The target is the helicase ATP-binding domain of human DDX5, a probable ATP-dependent RNA helicase.

Target sequence: WPVALSGLDMVGVAQTGSGKTLSYLLPAIVHINHQPFLERGDGPICLVLAPTRELAQQVQQVAAEYCRACRLKSTCIYGGAPKGPQIRDLERGVEICIATPGRLIDFLECGKTNLRRTTYLVLDEADRMLDMGFEPQIRKIVDQIRPDRQTLMWSATWPKEVRQLAEDFLKDYIHI

Starting minibinder: SNRERLHRLIIEFVRDAADGRFDRELAREVFELMKEVDAEESGGPNEALDAIIYAMYEIALRQ

All structures and outcomes described here are computed predictions, unverified by experiment.

The first variant makes four mutations in the starting binder, our initial template: H7R, R15W, V30Y and I59V. Binder H7 hydrogen-bonds to target E65 and Y66, binder I59 rests on target V3 and L5, and the other two residues make only glancing contact. The sequence containing these mutations is predicted to bind far more loosely. No reliable binding arrangement emerges, so the loss of the histidine's hydrogen bonds is only one possible cause.

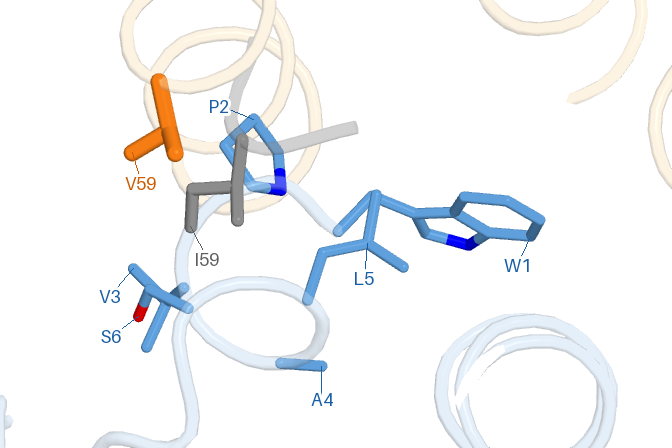
I59V beside target V3 and L5, with the old side chain gray, the new one orange and target residues blue. Only one of the repeated predictions is pictured each time, with dashes for its possible hydrogen bonds; some don't hold up in repeat predictions, and the text doesn't count them.

Next come A17V, M34I, I59R and A60V. A17 grazes target V30 and N33, M34 lies against target L22 and S23, I59 meets target V3 and L5, and A60 has no steady partner. Our model estimates that the set boosts binding, and it becomes the template. V17 now sits against target V30 and N33, its backbone hydrogen-bonding to the latter. I34 meets target G19 and L22, R59 hydrogen-bonds to target Q150, and V60 covers target P27 and V30. The valines plausibly bury more nonpolar surface than alanines, though no mutation can be credited alone.

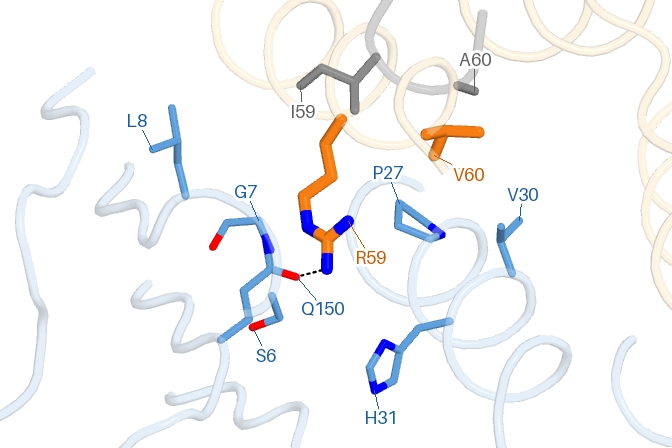
I59R and A60V near target G7, P27, V30 and Q150.

Consider R24K, N46D, M56I and R59I. R24 has no steady contact, N46 skims target A14 and Q15, M56 lies on target M10, P27 and L152, and R59 bonds to target Q150. When these mutations are applied, binding should persist about unchanged, so the template stays. D46 forms a salt bridge with target K20 and I59 finds target L5 and L8, but I56 hardly reaches the surface. Gains and losses may cancel.

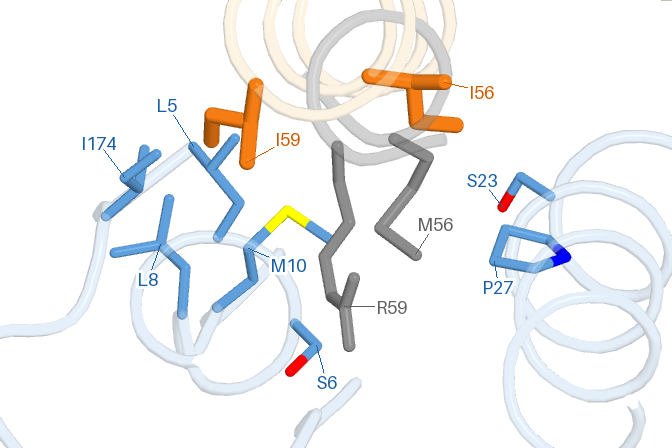
R59I and M56I near target L5, L8, S23 and P27.

Another variant combines I34M, I52E, Y54R and M56L. I34 touches target G19 and L22, I52 nestles among target M10, G12, W154 and I176, and M56 shares target M10, while Y54 has no steady partner. Given these mutations, the variant is expected to fall far short of the template in binding. The binder shifts, E52 leaves its patch and L56 moves to target V3. The cost of burying a carboxylate among nonpolar residues is a likely contributor.

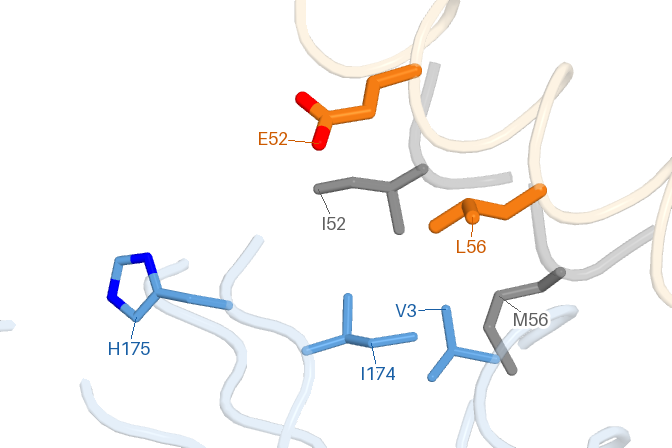
M56L and I52E near target V3 and H175, with the old binder laid onto the new pose.

Now take I52V, M56N and R59I, all in the third helix, where the old residues reach target W154, P27 and Q150 respectively. The sequence containing them is predicted to bind with about unchanged tightness, and the template stays. V52 keeps target W154 and I176, N56 keeps only target M10, and I59 meets target V3 and L8. New contacts from binder F13 and F22 to target W1 may offset the lost packing.

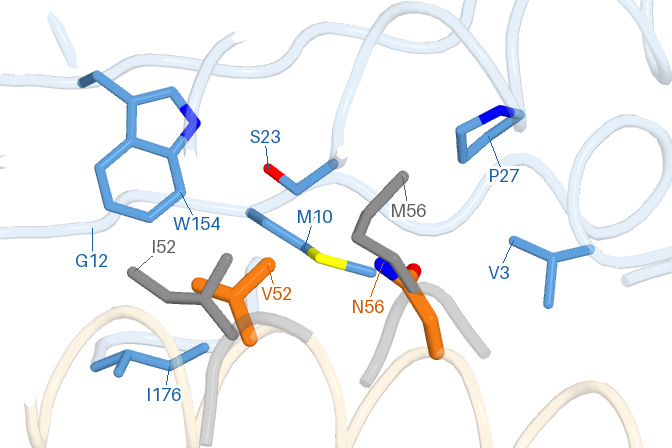
I52V and M56N near target M10, W154 and I176.

I11V, V14F and V17Y alter the first helix. I11 rests on target Y66 and A69, V14 on target I29 and C70, and V17 on target V30 and N33. Our model estimates that the trio greatly diminishes binding, and it cannot place the binder with confidence. Two aromatic rings may be too bulky where helices fit closely together.

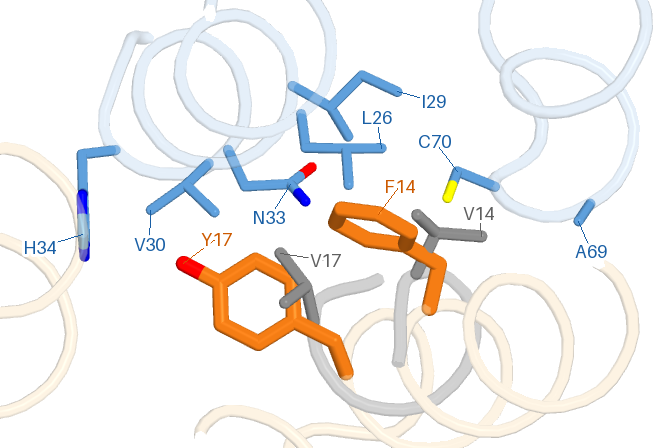
V14F and V17Y near target I29, V30, N33 and C70.

D38E lengthens an acidic side chain that lies against target G19. When it is applied, binding should strengthen, and this variant becomes the template. E38 hydrogen-bonds to the backbone of target S18 and G19 and to the serine's side chain, while binder E41 loses its bond to that serine. Backbone NH groups at the start of a helix welcome a carboxylate, and the extra carbon may help it reach them.

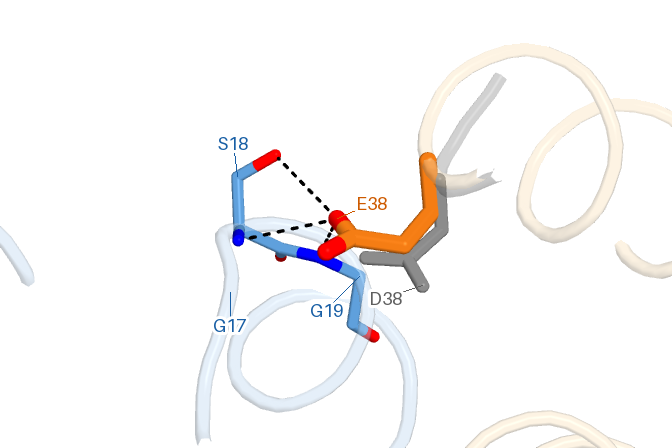
D38E beside target G17, S18 and G19.

Turn to R59S, V60F and R62S. R59 hydrogen-bonds to target Q150 and the backbone of target L8, V60 touches target P27, and R62 touches target S6. Given these mutations, the variant is expected to bind far less well than the template. S59 bonds to target S6 instead, and F60 covers target P27 and V30. Losing the arginine's reach or accommodating the ring could be responsible.

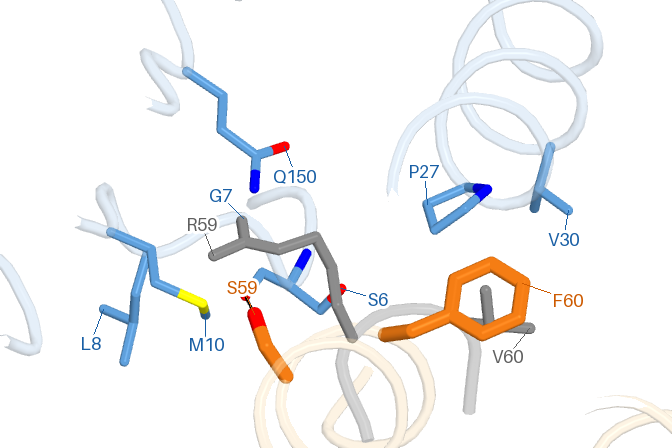
R59S and V60F near target S6, P27, V30 and Q150.

The next variant carries D19N, E38D and L49M. D19 forms a salt bridge with target R71, E38 bonds to target S18 and G19, and L49 leans on target K20. This sequence is predicted to bind slightly more tightly and becomes the template. N19 hydrogen-bonds to target R71, D38 keeps both backbone bonds, M49 stays on target K20, and binder E41 regains target S18. That recovered bond may help, and in this setting the shorter aspartate appears to reach well enough.

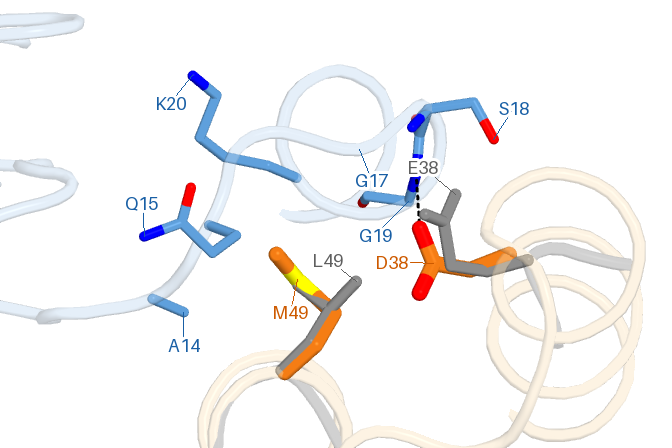
E38D and L49M near target S18, G19 and K20.

R59I alone removes the side chain that bonds to target L8 and Q150. Our model estimates that it leaves binding essentially unchanged, so the template keeps its arginine. I59 settles against target M10, suggesting that nonpolar packing can substitute for hydrogen bonds here.

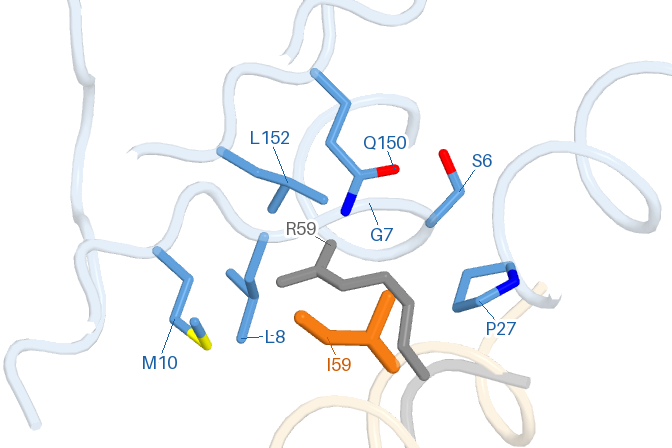
R59I near target L8, M10 and Q150.

Now combine N19D, M49D, M56F and R62S. N19 bonds to target R71, M49 rests on target K20, M56 sits among target M10, S23, P27, L152 and W154, and R62 has no steady partner. When these mutations are applied, binding should weaken sharply. D19 restores the salt bridge, D49 bonds to target T16, and F56 keeps the methionine's partners while adding target Y24. These contacts do not explain the drop, although binder D38 does lose its bond to the backbone of target S18.

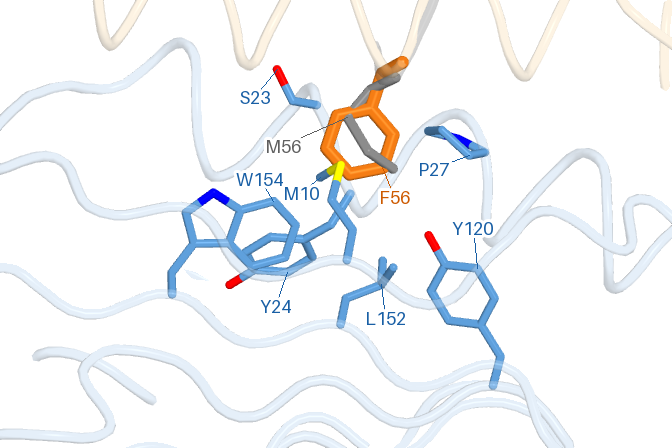
M56F among target M10, Y24, P27, L152 and W154.

A51Y enlarges a residue that only brushes target I176. Given this mutation, the variant is expected to fall short of the template in binding. Y51 does lie against target I176, but binder A55 loses target M10 and binder M56 loses target L152. The ring may gain its contact by nudging the helix out of place.

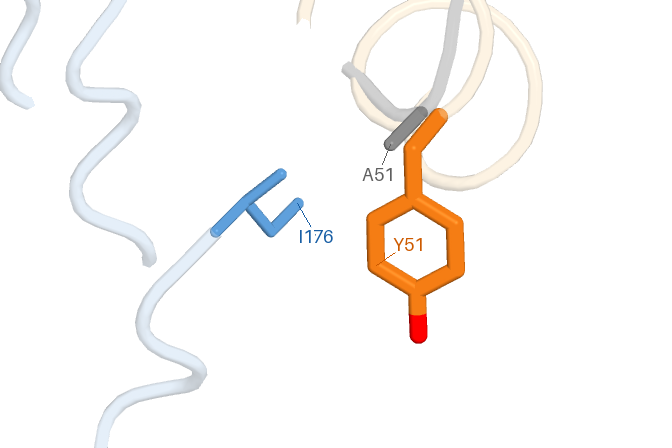
A51Y beside target I176.

Next are N46D, M56Q and V60A. N46 grazes target Q15, M56 occupies the patch around target M10 and W154, and V60 touches target P27. The sequence containing these mutations is predicted to bind much more loosely. D46 makes no salt bridge this time, Q56 retains only target S23 and P27, and A60 scarcely reaches target V30. Reduced nonpolar packing is the likely cost.

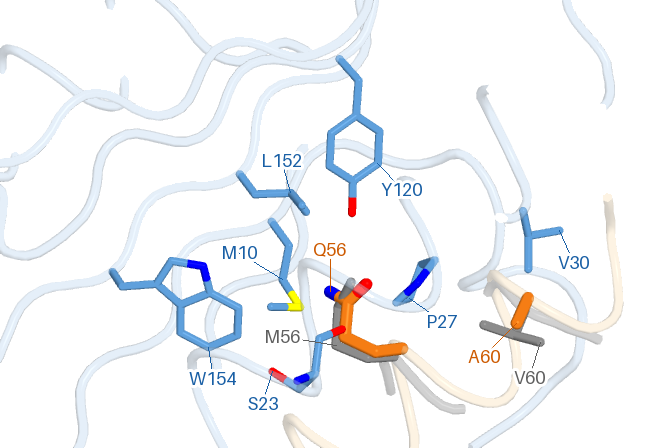
M56Q and V60A near target M10, S23, P27 and V30.

M56V alone shortens the side chain spanning target M10, S23, P27, L152 and W154. Our model estimates that it greatly diminishes binding. The binder shifts, leaving V56 against target W1 and P2. Methionine's reach probably helps seat this template. Context seems to matter, however, since isoleucine and asparagine are tolerated in an earlier template, each alongside R59I and other mutations.

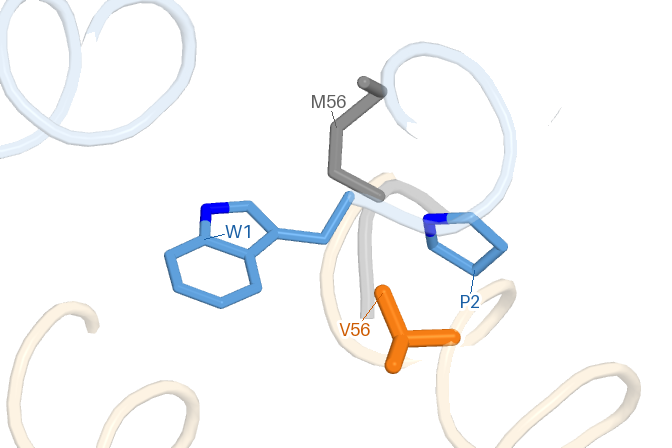
M56V near target W1 and P2, with the old binder laid onto the new pose.

N19D, M49T and V60A replace residues touching target R71, K20 and P27 respectively. When they are applied, binding should weaken greatly. In a shifted complex, D19 pairs with target R71, T49 skims target A14 and Q15, and A60 meets target L5. Because D19 is present in earlier templates, the two shortened side chains are the likelier causes.

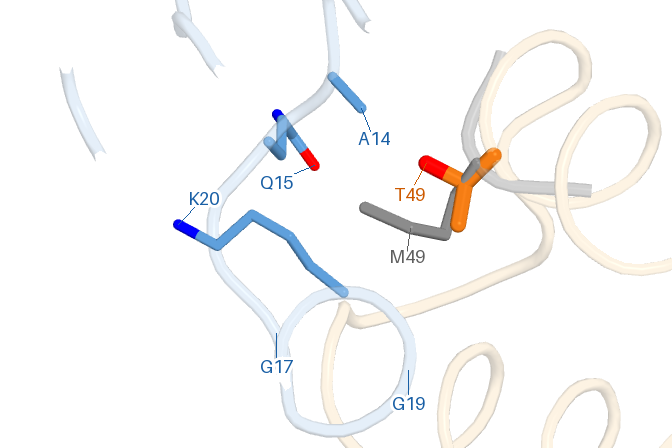
M49T near target A14, Q15 and K20.

R15E reverses the charge of a residue resting on target A69. Given this mutation, the variant is expected to roughly equal the template in binding, and it is not carried forward. E15 touches the same alanine, so the contact probably depends on side-chain carbons more than on charge.

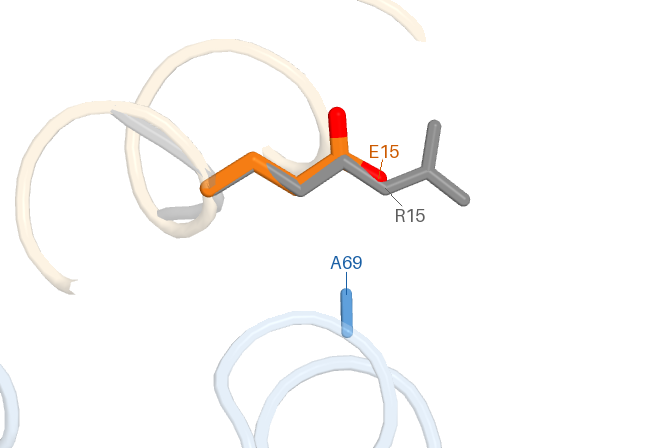
R15E beside target A69.

The best design overall is the template produced by D19N, E38D and L49M. It differs from the start by A17V, D19N, M34I, L49M, I59R and A60V, and is predicted to bind far better.

Final sequence: SNRERLHRLIIEFVRDVANGRFDRELAREVFELIKEVDAEESGGPNEAMDAIIYAMYERVLRQ

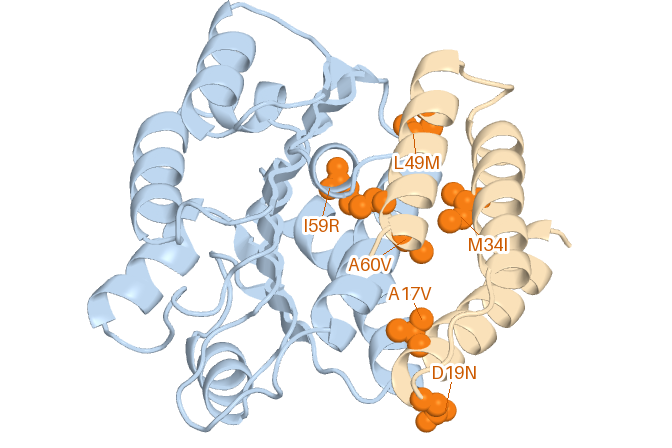
The final complex, with the target pale blue, the binder pale orange and side chains that differ from the start as orange spheres.

Against this target, the predictions favor closely fitted nonpolar side chains bordered by hydrogen bonds. In the binder's first helix, I10, I11, V14 and V17 cover the target's helices, with H7 bonding to target E65 and Y66 and a polar residue at 19 meeting target R71. Position 15 accepts either charge. In the second helix, the favored arrangement has I34 against target L22 and an acid at 38 facing the backbone of target S18 and G19.

In the third helix, the predictions favor methionine or leucine at 49, a branched nonpolar residue at 52 against target W154 and I176, methionine at 56 and valine at 60, while 59 takes arginine or isoleucine. They disfavor tyrosine at 51 and valine at 56. Less certainly, because the evidence comes from combined mutations, they also disfavor aromatic rings at 14, 17 and 60, a charge at 52, and shorter side chains at 49 and 60.